# Designing a minibinder against SAP18

The target is histone deacetylase complex subunit SAP18.

Target sequence: MALESRITQEEIKKEPEKPIDREKTCPLLLRVFTTNNGRHHRVDEFNRGNVPSSELQIYTWMDATLKELTGLVKEVYPDARKKGTMFNFAIVFPDNRSKMYRLKDIGSTVSGRKGTDDAMTLQSQRFQIGDYLDIAITPPNRASLLGPRMRPF

Starting binder: SEKLTIEEVKKRLEELEKKVENGEEVDKKELKLLLENAFDKLRNSTDEKEREELFDILRRLAKVLGGKGKGMVFKKQ

Predicted structure:
């Protein structure tokens, strides 16, 4: 399994991405975990069959983009639609040697702004069935509160 | 969650499909129930004919999911 997976990853890098016909392709179930403090969950929260309590279940396809996934998260958490809200995406996956989970940052989106990672897909980041997605949400007010303090006298 | 047989899933799926054809709103809880049952059965199935049937059910559910080709999200209780 692990050797086959590594070889497949290298072969996938060299092949063009296959288009997905969503009307003919079974969806996958993404188990997604969110925070609201800008920090990802600790990897040890995923060990020994455990998961964090803030689970979202997303039925989607491997060509889902970070922008699309952000939109789905906003359906559950409308406050995250506020301009400037940041979404940091990470894949949480098991290390096949240690059987411990690891976290790989993959990209980010920001509400109300176009970003270079918006079009990034799960497929392009080699998301595998059984992996988790962890999304660290940063509300916009943290940064904006610091800006004008130096002005008023 | 409620456990359904494959025949019950198919029957309810037909009803959802009719609602979509008629332009009616689809109940998200019903869609979630059918998705959960289909995935659970597929995970536990080793029969080739049954698995083909479940893949067909999931493709049909995918059409209901995405009138616009978008995924669907549910908060776990």
């Amino acid at each position: 399994m692990a050797l086959e997976s590594r070889i497949t990853q290298e072969e996938i890098k060299k092949e063009p991405e296959k288009p997905i016909d969503r009307e003919k392709t079974c969806p996958l179930l993404l188990r997604v975990f969110t925070t609201n403090n800008g920090r990802h969950h600790r990897v040890d929260e995923f060990n020994r069959g455990n998961v964090p309590s803030s689970e979202l279940q997303i039925y989607t396809w491997m060509d889902a983009t970070l922008k699309e996934l952000t939109g789905l998260v906003k359906e559950v958490y409308p406050d995250a639609r506020k301009k400037g809200t940041m979404f940091n995406f990470a894949i949480v996956f098991p290390d096949n040697r240690s059987k411990m989970y690891r976290l790989k940052d993959i990209g980010s989106t920001v509400s109300g702004r176009k970003g270079t990672d918006d079009a990034m897909t799960l497929q392009s980041q080699r998301f595998q069935i059984g992996d988790y997605l962890d999304i660290a949400i940063t509300p916009p007010n943290r940064a904006s509160l610091l800006g004008p303090r130096m002005r008023p006298f | 969650s409620e456990k359904l047989t494959i025949e019950e899933v198919k029957k309810r799926l037909e009803e959802l499909e009719k609602k979509v054809e008629n332009g009616e709103e689809v109940d998200k809880k019903e869609l979630k129930l059918l998705l959960e049952n289909a995935f659970d059965k597929l995970r536990n199935s080793t029969d080739e004919k049954e698995r083909e049937e479940l893949f067909d059910i999931l493709r049909r559910l995918a059409k209901v999911l995405g009138g616009k080709g978008k995924g669907m999200v549910f908060k776990k209780q």

All structures and effects on binding described here come from computational prediction, not from laboratory measurement.

1. The first design combines A62L and F74R. In the starting binder, our first parent, A62 on helix 3 rests against target P27, while F74 on the strand pairs its backbone with target Q57 and stacks against target Y59. The mutations likely make a far looser binder, and no reliable complex emerges. Leucine may crowd the proline, or arginine may be a poor substitute for the aromatic ring.

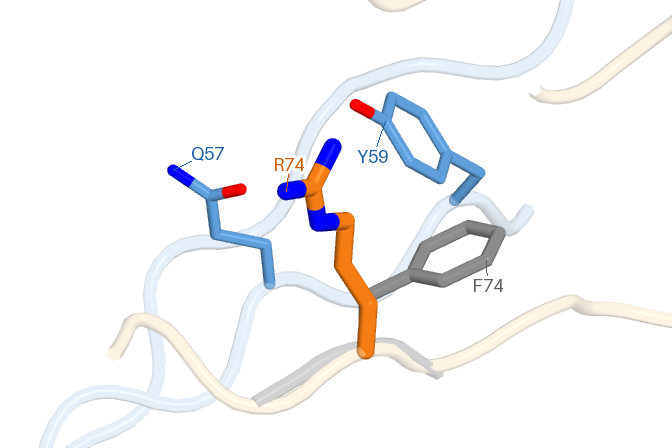
F74R beside target Q57 and Y59, with the old side chain in gray, the new one in orange and target residues in blue. Here and below, any dashes link polar atoms that lie close in one sampled model; some don't hold up in repeat predictions, and the text doesn't count them.

2. M72I changes a strand residue that makes backbone hydrogen bonds with target Y59. By prediction, it may render the binder more potent than the parent. Isoleucine keeps the pairing and adds side-chain packing on Y59. Its β-branched shape also favors strand geometry, which probably helps. This becomes the parent.

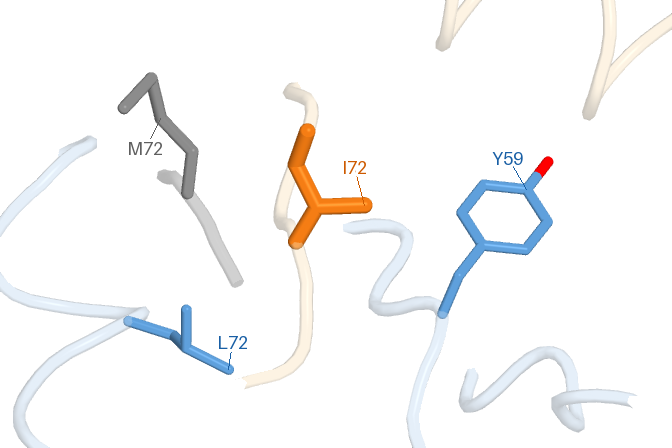
M72I with target Y59 and L72.

3. E36D shortens a helix 2 residue that grazes target Q57 and Y59, and G66L replaces a loop glycine that brushes target E23 and W61. If tested, the design is expected to come out behind the parent. D36 hydrogen-bonds to target Y59, and L66 lies against target R22, E23 and W61. However, the binder's K70 loses a salt bridge to target E75 and its G71 a hydrogen bond to target E68, losses that may outweigh the gains.

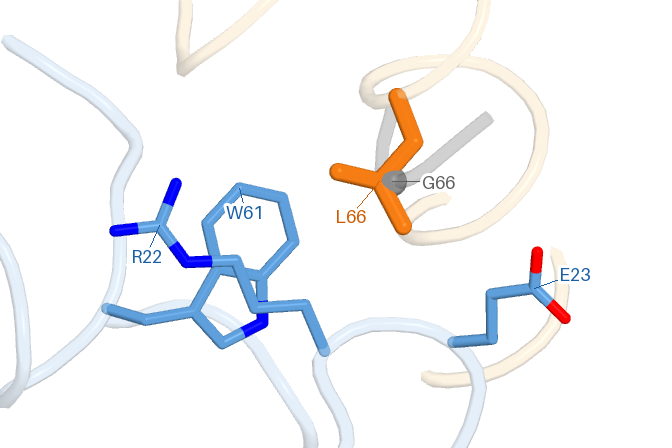
G66L with target R22, E23 and W61.

4. K63R and L65M both fall on helix 3, where K63 just reaches target E23 and L65 leans on target W61. The modelled complex forms about as readily as the parent's. R63 remains peripheral, while M65 extends its packing to target P27 and Y59. The binder's G71 loses its hydrogen bond to target E68, perhaps cancelling that gain, and the parent stays.

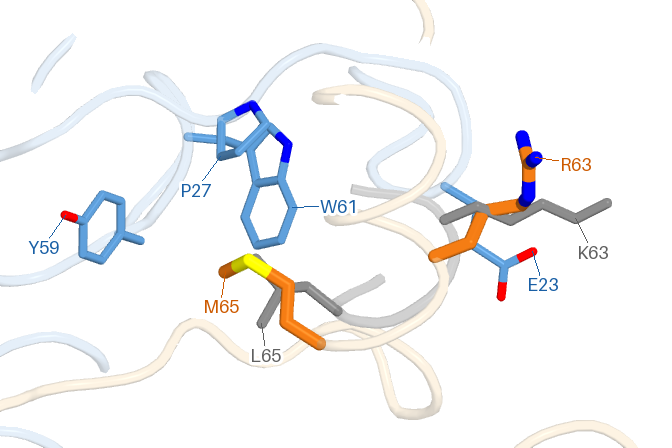
L65M and K63R with target E23, P27, Y59 and W61.

5. Next come R51N, G69Y and G71L. R51 on helix 3 has no lasting target contact, while the backbones of the loop glycines G69 and G71 hydrogen-bond to target R22 and E68, respectively. Carrying these, the binder is severely impaired in predicted binding and has no dependable placement. I suspect the loop, since glycine allows backbone angles and close approaches that bulky residues do not.

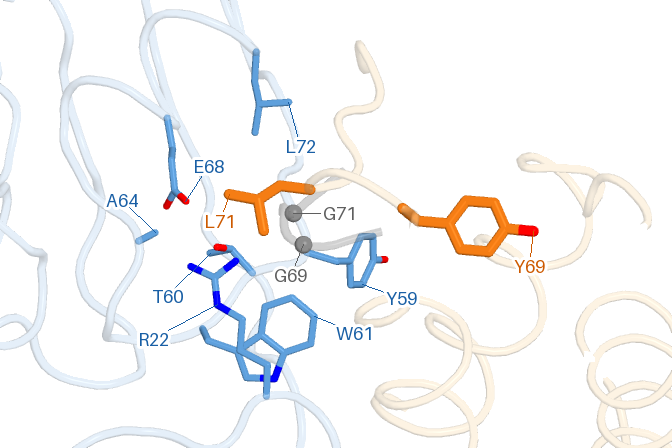
G71L and G69Y with target R22, Y59, T60, W61 and E68.

6. L65M and G66L now appear together, replacing the leucine that sits on target W61 and the glycine that skims target E23 and W61. They likely make the binder neither tighter nor looser, so the parent is kept. M65 covers target Y59 and W61, and L66 again meets target R22, E23 and W61. Extra contact at this rather polar edge seems to buy little.

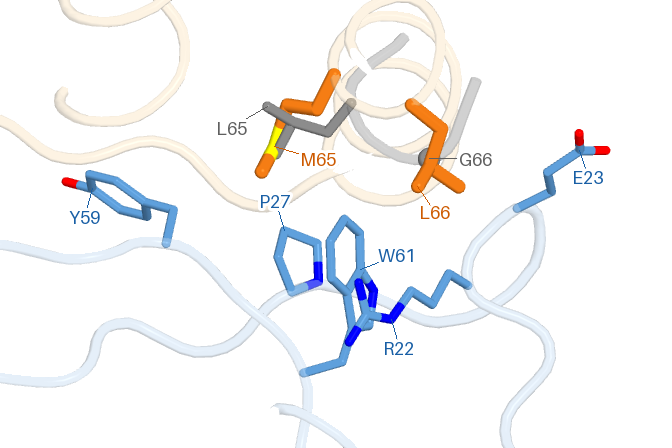
L65M and G66L with target R22, E23, P27, Y59 and W61.

7. This design carries L35I, R43G and I72D. L35 on helix 2 and I72 on the strand both pack against target Y59, whereas R43 makes no persistent contact. The model suggests a far less potent binder and cannot place it with confidence. Aspartate is a poor strand former and puts charge against the tyrosine, making it a plausible culprit, though glycine could also weaken helix 2.

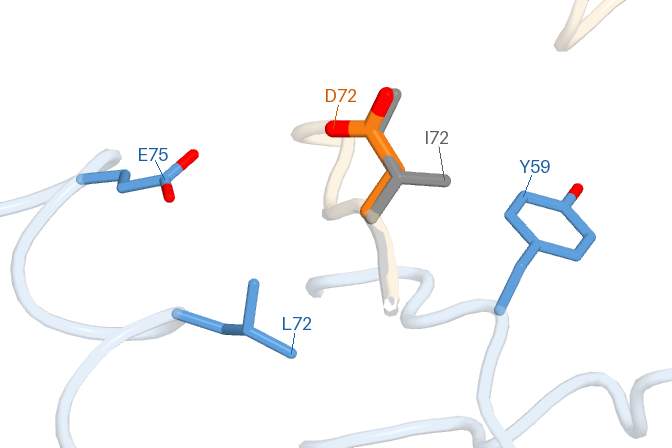
I72D with target Y59, L72 and E75.

8. E36D is combined with G71S and I72M. In the parent, E36 lightly touches target Q57 and Y59, G71 bonds to target E68, and I72 pairs with and packs on target Y59. In a test, this design should fall behind the parent. S71 hydrogen-bonds to target T60 and E68, and D36 to target Y59, but M72 loses its side-chain packing and the binder's K70 its salt bridge. Both designs with D36 lose ground, though neither isolates it.

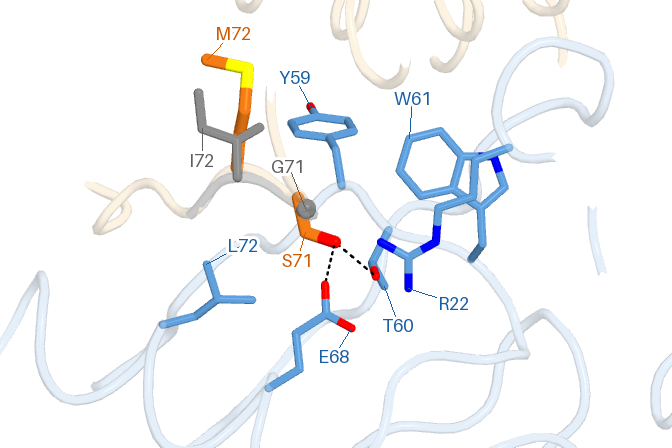
G71S and I72M with target Y59, T60, E68 and L72.

9. L42A, F55Y and G71D alter a helix 2 leucine with no stable target contact, a helix 3 phenylalanine lying on target C26, and the glycine bonded to target E68. The complex is predicted to form less readily than the parent's. A42 stays clear of the target, and Y55 still covers C26. D71 hydrogen-bonds to target T60 but brings its negative charge close to target E68, and that repulsion probably contributes.

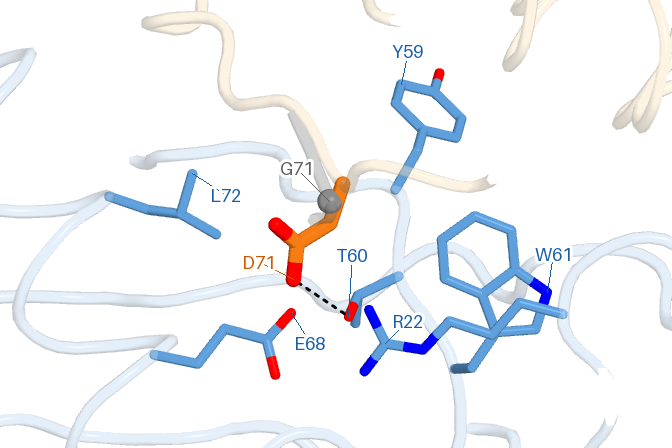
G71D with target T60, W61, E68 and L72.

10. L35F and A62H enlarge the residues that contact target Y59 and P27, respectively. With both, the binder's computed binding is greatly impaired relative to the parent. F35 still meets Y59, but H62 lies on target W61 instead of P27. The binder's L58 and R59 leave target C26, and its L65 leaves W61. Helix 3 appears displaced, consistent with little room at position 62.

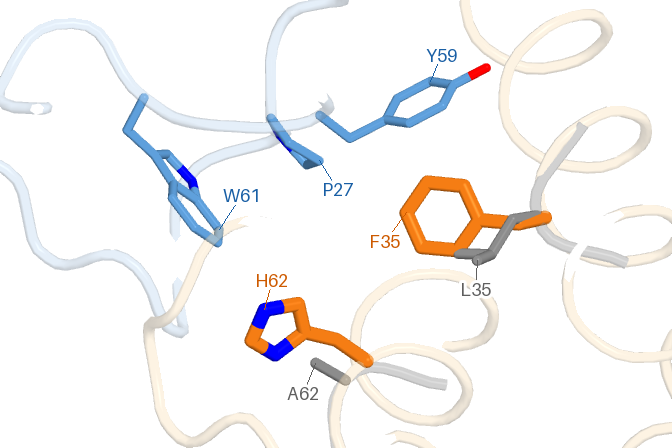
A62H and L35F with target P27, Y59 and W61, the old binder superimposed on the new pose.

11. L35V and I72M change two residues that pack on target Y59, one from helix 2 and one from the strand. They likely make a looser binder than the parent. Both replacements still touch Y59, but the binder's L58 and R59 come off target C26 and its A62 off target P27. The shorter valine may let the helices shift, although reversing M72I could also account for the decline.

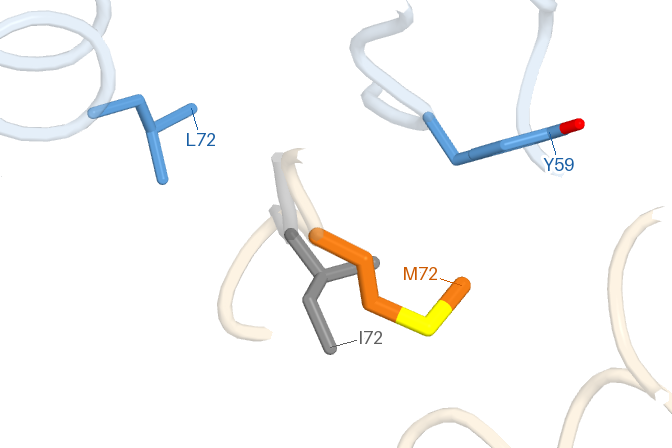
I72M with target Y59 and L72.

12. Here we have A62G, L65M and K75V. A62 contacts target P27, L65 contacts target W61, and K75 on the strand lies along target L56 and V76. The combination is predicted to render the binder more potent, and it becomes the parent. G62 only skims P27 and W61, M65 spans target P27, Y59 and W61, and V75 packs on V76. Since L65M brought no gain in designs 4 and 6, the extra room from glycine or the strand preference of valine may be what matters.

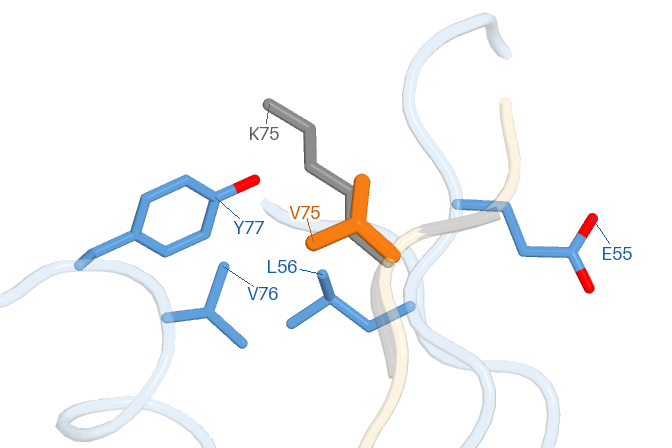
K75V with target E55, L56, V76 and Y77.

13. E36Q neutralizes the residue at the fringe of target Q57 and Y59. V73Y replaces a strand valine nestled among target I58, L72, E75 and V76. If tested, this design is expected to finish far behind the parent. Q36 stays marginal. Y73 hydrogen-bonds to target E75 but no longer reaches I58, and the binder's K76 loses its salt bridge to target E55. The ring is probably too large for this hydrophobic groove.

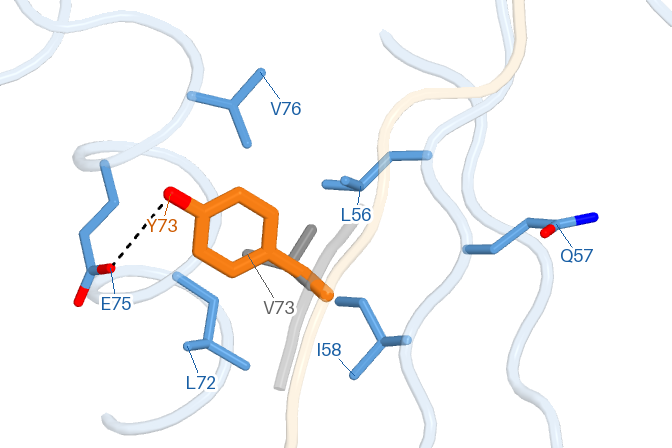
V73Y with target L56, I58, L72, E75 and V76.

14. F39E and G71V replace a helix 2 phenylalanine packed on target L28 and Y59, and the loop glycine, now in loose contact around target T60 and E68. In the model, the complex forms far less readily, with no trustworthy binding mode. Either could be responsible, since glutamate puts charge on a hydrophobic patch and valine restricts the loop just before the strand.

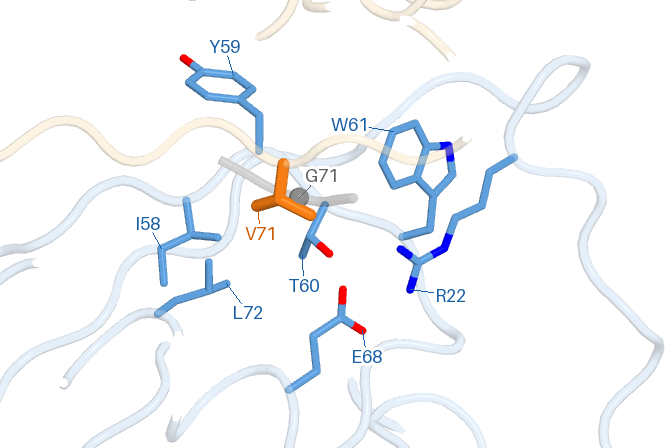
G71V with target R22, Y59, T60, W61, E68 and L72.

15. K63R and K76R exchange two lysines for arginines. K63 now lies against target E23, while K76, just past the strand, pairs with the backbone of target E55 and forms a salt bridge with its side chain. Carrying both, the binder is improved in predicted binding and becomes the parent. R63 adds a hydrogen bond to the E23 backbone, and R76 keeps the lysine's contacts, including an unfavorable proximity to target R31. The new bond may help, but K63R brought no gain in design 4, so the credit is uncertain.

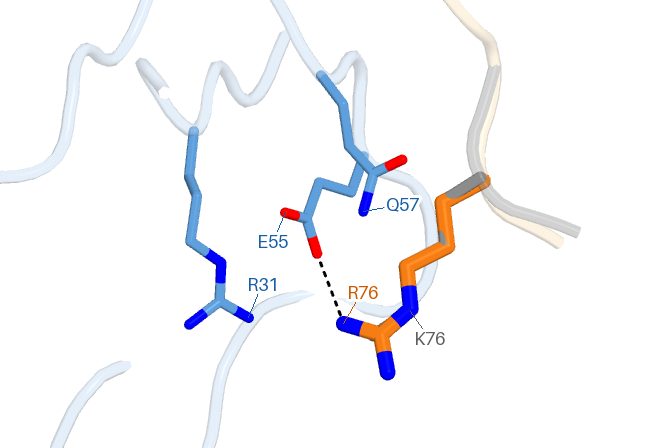
K76R with target R31, E55 and Q57.

16. G66L and I72M change a loop glycine that now has no regular target contact and the isoleucine packed on target Y59. They likely leave binding about as tight as in the parent, which is retained. L66 settles against target R22, E23 and W61, and the binder's K70 regains its salt bridge to target E75. These may offset M72's lost packing on Y59 and the binder's lost G69 bond to target R22.

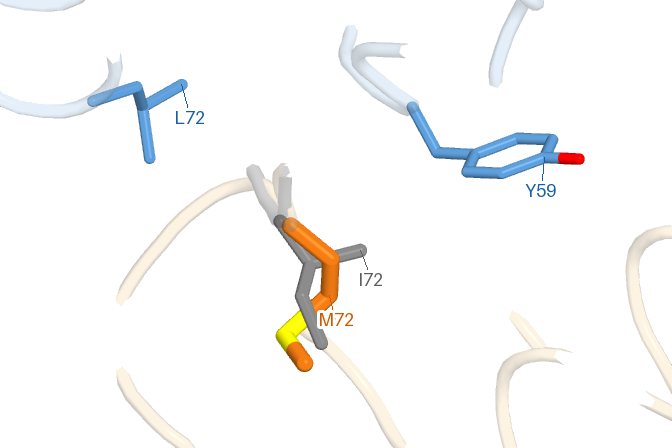
I72M with target Y59 and L72.

17. R63I and F74L replace the arginine bonded to target E23 and the strand phenylalanine lying on target Y59. The pair is predicted to render the binder much less potent, leaving no credible complex. Isoleucine cannot make arginine's hydrogen bond, and leucine lacks the flat ring. With design 1, this suggests that F74 matters, although it is never mutated alone.

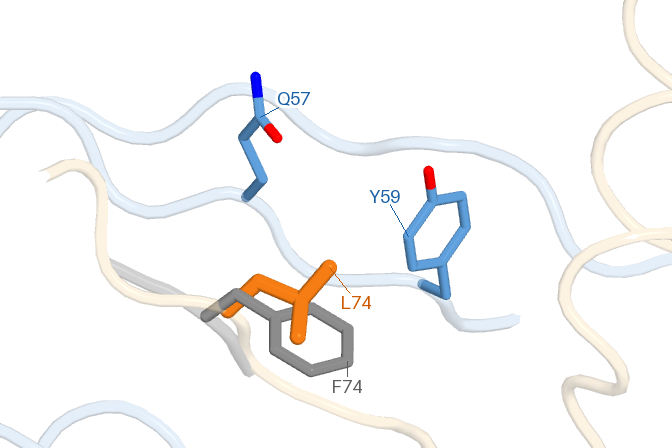
F74L with target Q57 and Y59.

18. F55E and K70G change the helix 3 residue on target C26 and a loop lysine that brushes target R22 and W61. If tested, this design should come out ahead of the parent, and it is carried forward. E55 of the binder still packs on C26. The G70 backbone hydrogen-bonds to target T60 and E68, and the binder's G67 takes over from G69 in bonding to target R22. The added glycine probably lets the loop refit the surface, though the glutamate's share is unknown.

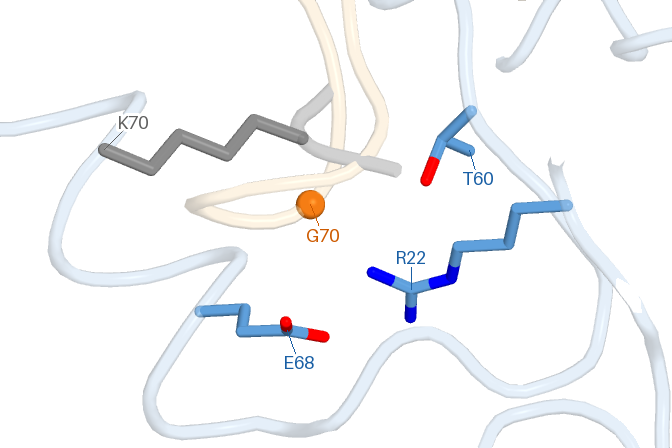
K70G with target R22, T60 and E68, the old binder superimposed on the new pose.

Design 18 is the best overall, with a confidently modelled interface and far better predicted binding than the start. It carries F55E, A62G, K63R, L65M, K70G, M72I, K75V and K76R.

Final binder: SEKLTIEEVKKRLEELEKKVENGEEVDKKELKLLLENAFDKLRNSTDEKEREELEDILRRLGRVMGGKGGGIVFVRQ

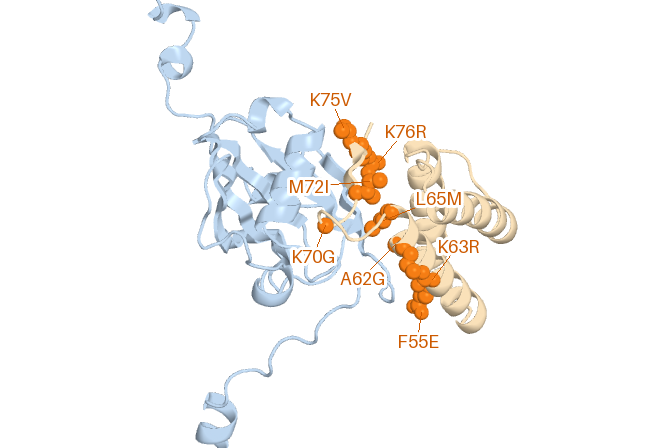
The final complex, with the target in pale blue, the binder in pale orange and side chains that differ from the start as orange spheres.

For SAP18, the predictions favor a binder strand that pairs with target E55, Q57 and Y59. Along it, they favor isoleucine at binder position 72 and phenylalanine at 74 against target Y59, compact valines at 73 and 75 facing the target helix around V76, and a positive residue at 76 for target E55. From the helices, the binder's L35, F39 and M65 complete the hydrophobic cover over target P27, L28, Y59 and W61, while its L58 and R59 lie on target C26 and its R63 reaches target E23. Position 62 seems best kept very small, and the connecting loop rich in glycine, so that its backbone can bond to target R22, T60 and E68.

The predictions argue against bulk at binder positions 62 and 73, charge at 39, 72 or 74, and replacing L35 or G71, particularly with an acid at 71 beside target E68. Each of these warnings rests on designs with several mutations, so it is less certain than the effect of M72I, the only mutation made alone.